The binder covered a largely helical surface of FlgD, a basal-body rod modification protein from Gammaproteobacteria, where a stretch of hydrophobic side chains ran between polar and charged ones, with strands and loops from the C-terminal region to one side. All structures here were computed, and every outcome comes from a model's rating of the predicted interface, untested by experiment.

Target sequence: MELSATTTAATNQVSSQAARDSALSEDPSQSLDQTDFLKLMIAQVKNQDPFEPMDNGEFIGQMAQFSSVDGIKKMSTNLDEMAKSFQQGQGLQAATLVGRQVIAPTSAAILTAGQPVIGQVDLPGSTSSLVVEVKDAYGSVVRTMDLGIQKKGVVPFSWDGKNSEGVMQPDGSYYTAVKGNLSDKEGESTLSTEMAITVASVAVGSGTAEPQLFLKDGTKIGLSDVKQIN

Starting binder sequence: SLEKYEEIKKKLLPDIGIIAGELIKRIEDLIKSKSPESSIKAYQISLALIIFLKAAVDELLEVEEAEQREKIREAAKR

The two are predicted to dock like this:
């Protein structure tokens, strides 16, 4: 009992500190340290020597051998503290995204002078005609881009900020609409887009909620919705 | 009466092991990729694993506490 409590407390403190240090790192060598931290956490959850690992069946068998309410309570408390440490680490990971572009499931686009608007569509099937429309806040089409014949898969697109007459449009919020004729459907289909958009701020989740990213267009996505970090 | 607690534990523990093992394998696979995106996902799945284990341990704790109360009650009859 006392050995389990001491080990649990030391493990919890190490896990908390390592998670904070790893989440603040921008160095690739610190990414390797994050990997080592995750491996150590898994070994501690499995209650195994990292040099002599047991399989998952042995871990579950050891849980079945708990014969003390006090031991189970200490495990419950330790798991609570590990959860809080990981939530804090996720929050710090999300905080490093402020000011960076991420690929997110949105049609919103922000035009900033000198920056192309970048997006993509994940086609569920081939199309003979794929068209990207860029619309202003009032729904008027300011640019149409004909991407032609496309195969199933991810199709990237980019808008230079100019309308069909080559005139640079004002900085601000725009929207993309992607349309295509899919081989198994009659008529044009409207397709979902993913856009490169800058993270304006982050809110740390409470309880089990994941961190939320507030994008420059005013929309909000969860950290798990991020497909790519630029 | 104490036999019912053993039956409850016999039903809980195998399911806990299967789910935990699947999550651990997913975390281990993500660690191999070493990308920032995989690190974020590995942290997310690790949190899900810890929350799952917490809920499972709390359920086991309720069963063990009920069994302990029953044992004390039976001992007091002597």

The binder met the target with two helices, mainly the second. Each design was compared with the parent sequence, meaning the best one found up to that point. Substitutions always refer to the binder.

The first design was E37R/I50V/K54H. Binder E37 had touched target Q228 and hydrogen-bonded to the I229 backbone, while I50 had packed against target L79, M82, A83 and F86. Binder K54 had formed a hydrogen bond with target S76 and a salt bridge with D80. Predicted binding was greatly reduced, and no reliable pose emerged. Valine may have underfilled the hydrophobic patch, and histidine is shorter than lysine and mostly uncharged, but the effects could not be separated.

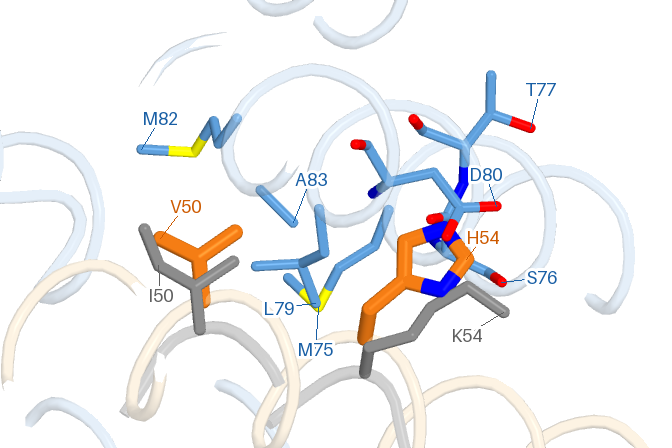
K54H and I50V, laid onto the parent's pose near target S76, L79, D80, M82 and A83, with old side chains gray, new ones orange and target residues blue. Dashes in these pictures mark polar contacts in a single prediction; some don't hold up in repeat predictions, and the text doesn't count them.

S46F/I51T changed two second-helix residues, S46 lying against target F86 and I51 against target T208. The design ranked far lower, and the model could not place it with confidence. A phenyl ring might have crowded a space suited to serine, although the loss of isoleucine could also have mattered.

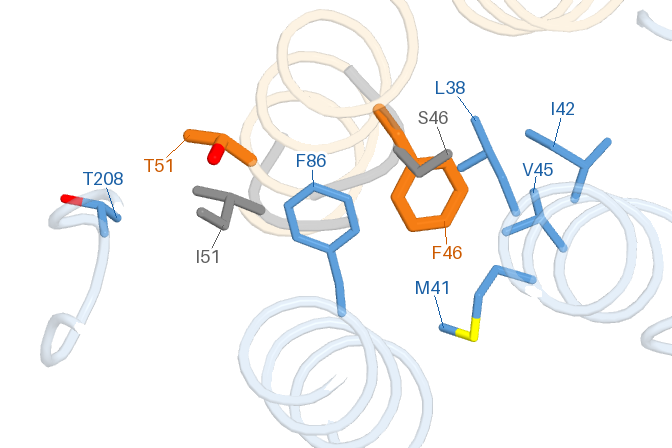
S46F and I51T with target L38, I42, F86 and T208.

In E37K/L53E/K54R, binder positions 37 and 54 changed along with L53, which had rested on target L79. It was far inferior by the score and had no dependable pose. Putting a carboxylate against a leucine was a plausible cost, since burying an unpaired charge is unfavorable.

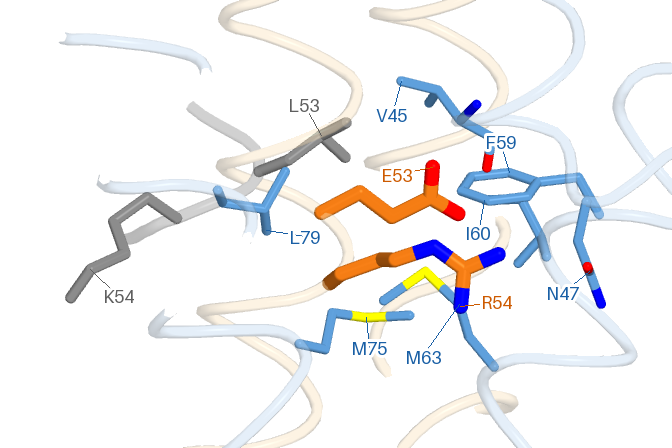
K54R and L53E, laid onto the parent's pose near target M63, M75 and L79.

I40Q/V57M/L61T altered three hydrophobic contacts: binder I40 with target L223, V57 with target M63, M75, S76 and L79, and L61 with target I72 and K73. The predicted effect was strongly negative. The binding mode was uncertain, but two of these positions had become polar and the third bulkier, any of which could have spoiled the packing.

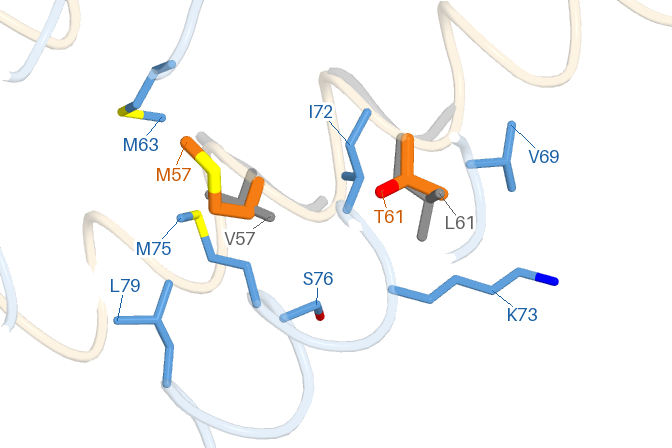
V57M and L61T, laid onto the parent's pose near target M63, I72, K73, M75 and L79.

V57A/Q68V shrank that same binder valine and replaced Q68, which had only grazed target V69. This design ranked lower and gave no trustworthy pose. Because Q68 had been so peripheral, lost packing at position 57 seemed the likelier cause.

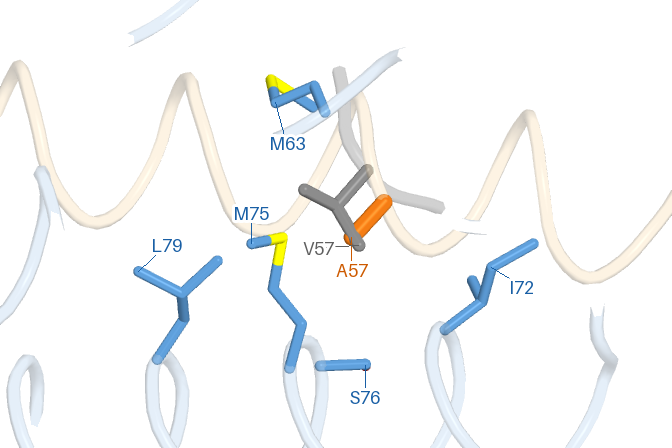
V57A with target M63, I72, M75, S76 and L79.

K54E/V57T/L61A ran along the binder face that had covered target I72 through D80. Predicted binding fell sharply, leaving the pose unresolved. Glutamate could have repelled target D80, while threonine and alanine offered less hydrophobic surface than the residues they replaced.

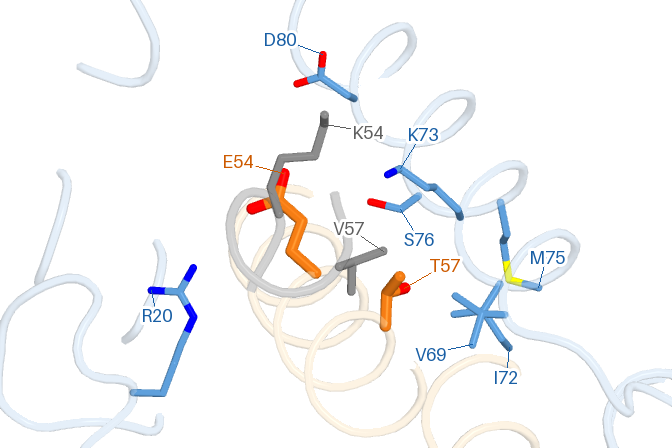
V57T and K54E with target I72, M75, S76 and D80.

E28Y/I31E/K54R combined arginine at position 54 with changes in the binder's first helix. There, E28 had touched target I42 and formed a salt bridge with K46, and I31 had packed on target T35, L38 and K39. The design was much inferior by the score, with no credible placement. Losing an ion pair and charging a packing residue were both possible reasons, so K54R could not be judged alone.

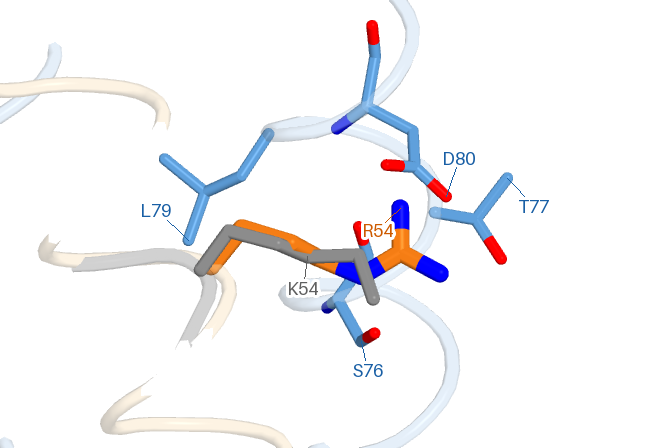
K54R, laid onto the parent's pose beside target S76, T77, L79 and D80.

P14A replaced a first-helix proline that had no consistent contact with the target. Predicted binding was essentially unchanged, and the starting sequence remained the parent. The alanine made no lasting contact either. Elsewhere, binder A20 gained a contact with target F59, and binder S39 lost its hydrogen bond to target Q34. Alanine generally suits a helix better than proline, but that brought no evident benefit here.

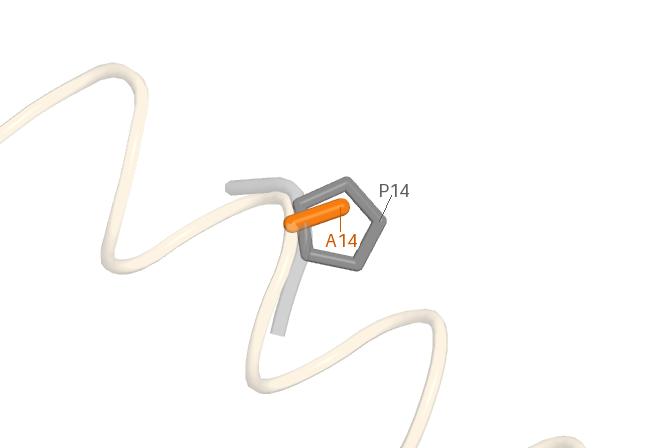
P14A, with no target residue close enough to be drawn.

Y43N/I51R/E64V changed three sites spread along the second helix. Binder Y43 had packed among target F37, L38, F86 and Q93, I51 against target T208, and E64 against target I72. The predicted effect was positive, and this became the parent sequence. In a different pose, N43 hydrogen-bonded to the backbone of target F86 and touched Q93. R51 hydrogen-bonded to target Q87 and the T208 backbone, while V64 kept the contact with target I72. The new hydrogen bonds and a nonpolar partner for that isoleucine may all have helped, though no substitution was isolated.

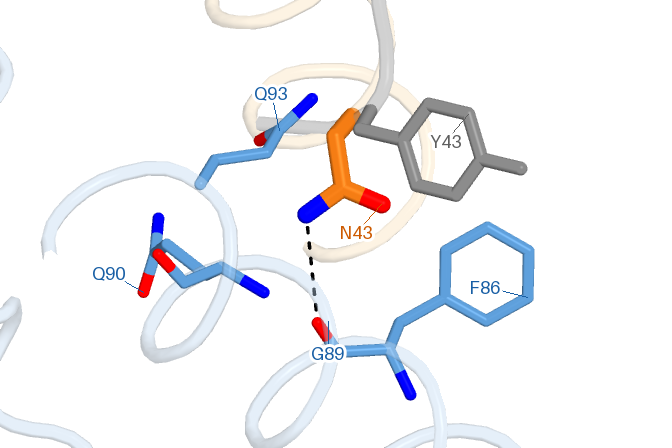
Y43N near target F86, G89, Q90 and Q93, with the old binder laid onto the new pose.

N43F put an aromatic ring in place of the asparagine that had bonded to the target F86 backbone. It ranked lower than the parent sequence. F43 packed broadly against target F37, L38, F86, G89, Q90 and Q93, but its side chain could not make the hydrogen bond. The pose shifted, and binder K54 lost its salt bridge to target D80. A small polar group apparently suited this site better than extensive packing.

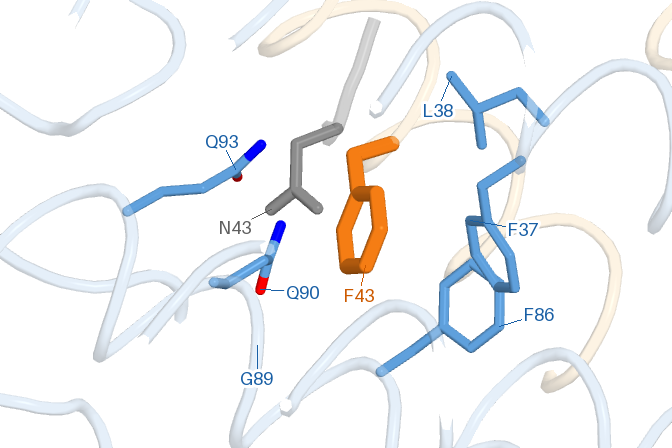
N43F with target F37, L38, F86, G89, Q90 and Q93.

L13T/N43Q lengthened the amide at binder position 43 and replaced L13, which had leaned on target I60. Predicted binding was reduced. In a shifted pose, T13 made a backbone hydrogen bond with target N56, and Q43 touched target F86 without bonding to it. Binder S39 also lost a backbone hydrogen bond to target Q93. Glutamine may have been too long to reproduce asparagine's geometry, although the lost leucine packing could have contributed.

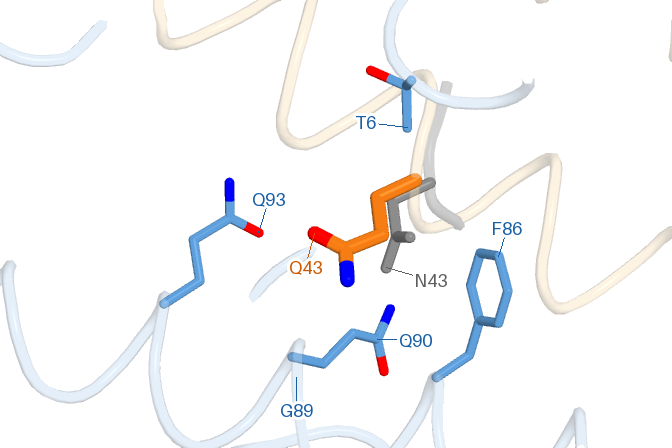
N43Q with target F86, G89, Q90 and Q93.

E37L replaced the glutamate that, in the parent sequence, had touched target Q228 and I229 and hydrogen-bonded to the I229 backbone. This single substitution was superior by the score and was carried forward. The pose shifted, and L37 simply packed against target I229. A hydrophobic partner for that isoleucine was perhaps worth more than a hydrogen bond from a charged group that is costly to desolvate.

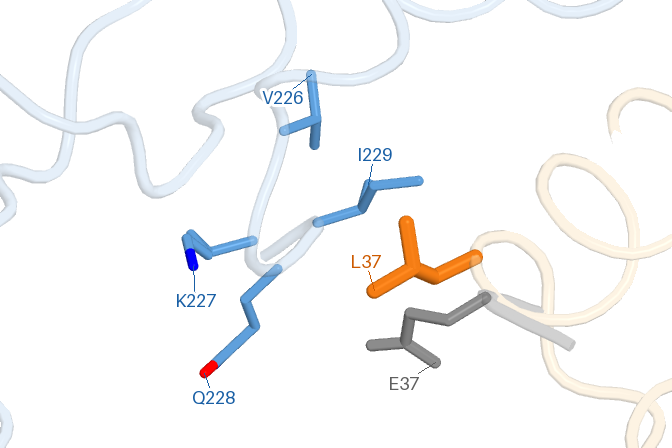
E37L with target V226, K227, Q228 and I229.

P14A/K41R changed two binder residues that had both lacked a stable target contact. Predicted binding improved, making this the parent sequence. A14 still made no steady contact, but R41 hydrogen-bonded to the backbone of target L223, S224 and V226. As the pose shifted, binder L13 reached target M63, L61 reached target V69, and R51 regained its bond to the target T208 backbone. Binder Y5 and K9 lost their contacts with target I60 and G57, respectively. Since P14A had been neutral in the starting sequence, K41R was the likelier source of the gain, its guanidinium group being well shaped to bridge neighboring carbonyls.

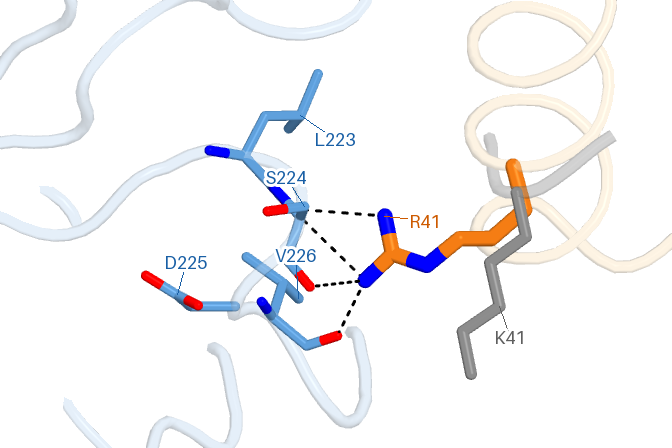
K41R with target L223, S224, D225 and V226.

In I24D/R51Y/L53M, binder I24 had packed on target I42, R51 had bonded to target Q87 and the T208 backbone, and L53 had touched target L79. The predicted effect was negative. D24 had no steady contact, Y51 kept the bond to target Q87 but not the one to T208, and M53 stayed on target L79. With a shift in pose, binder V64 took over from L61 against target V69, and binder K54 stopped packing on target S76. The lost isoleucine contact and backbone bond were both reasonable explanations.

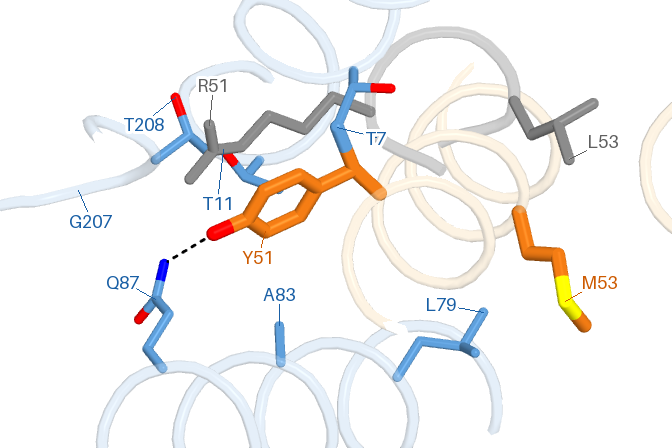
R51Y and L53M with target L79, A83, Q87, G207 and T208.

R26Q/V63I changed one residue in each binder helix, neither of them in sustained contact with the target. The design ranked about level with the parent sequence, which was retained. Both new side chains also stayed off the interface. The pose shifted and binder K54 formed a salt bridge with target D80, suggesting that this ion pair alone was not decisive.

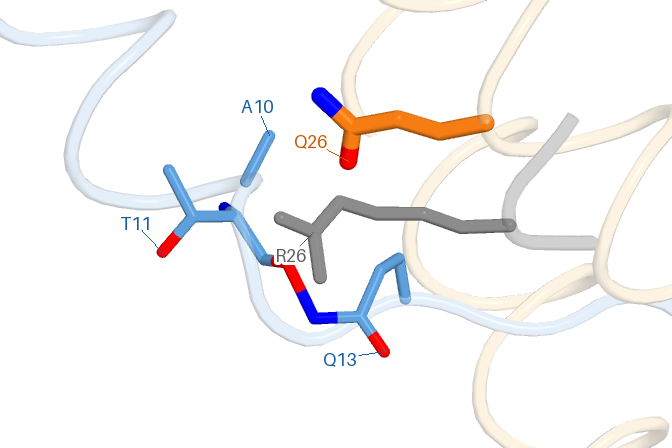
R26Q with target A10, T11 and Q13.

The best design overall carried P14A/E37L/K41R/Y43N/I51R/E64V. It ranked far higher than the starting sequence, and its interface was predicted with confidence.

Final binder sequence: SLEKYEEIKKKLLADIGIIAGELIKRIEDLIKSKSPLSSIRANQISLALIRFLKAAVDELLEVVEAEQREKIREAAKR

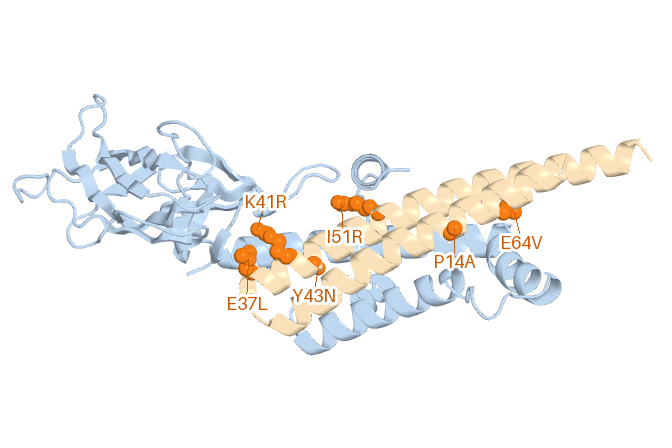
The whole final complex, with the target pale blue, the binder pale orange and side chains that differ from the start shown as orange spheres.

Taken together, the predictions favored an aliphatic stripe on the binder's second helix, with L47, I50, L53, V57, L60, L61 and V64 covering the target from V69 to F86. Binder K54 and D58 bordered it with hydrogen bonds to target S76, and L13, I24 and I31 added packing from the first helix. Toward the target's C-terminal region, the model preferred leucine at binder position 37 against target I229, with I40 retained against target L223. It also favored side chains able to bond to the target backbone: arginine at 41 for L223, S224 and V226, asparagine at 43 for F86, and arginine at 51 for T208.

The predictions argued against an aromatic ring at binder position 43 and, less directly, glutamine there. Other changes to avoid, inferred only from combined substitutions, were shrinking or charging the hydrophobic contacts, resizing V57, adding bulk at S46 and placing an acidic residue opposite target D80.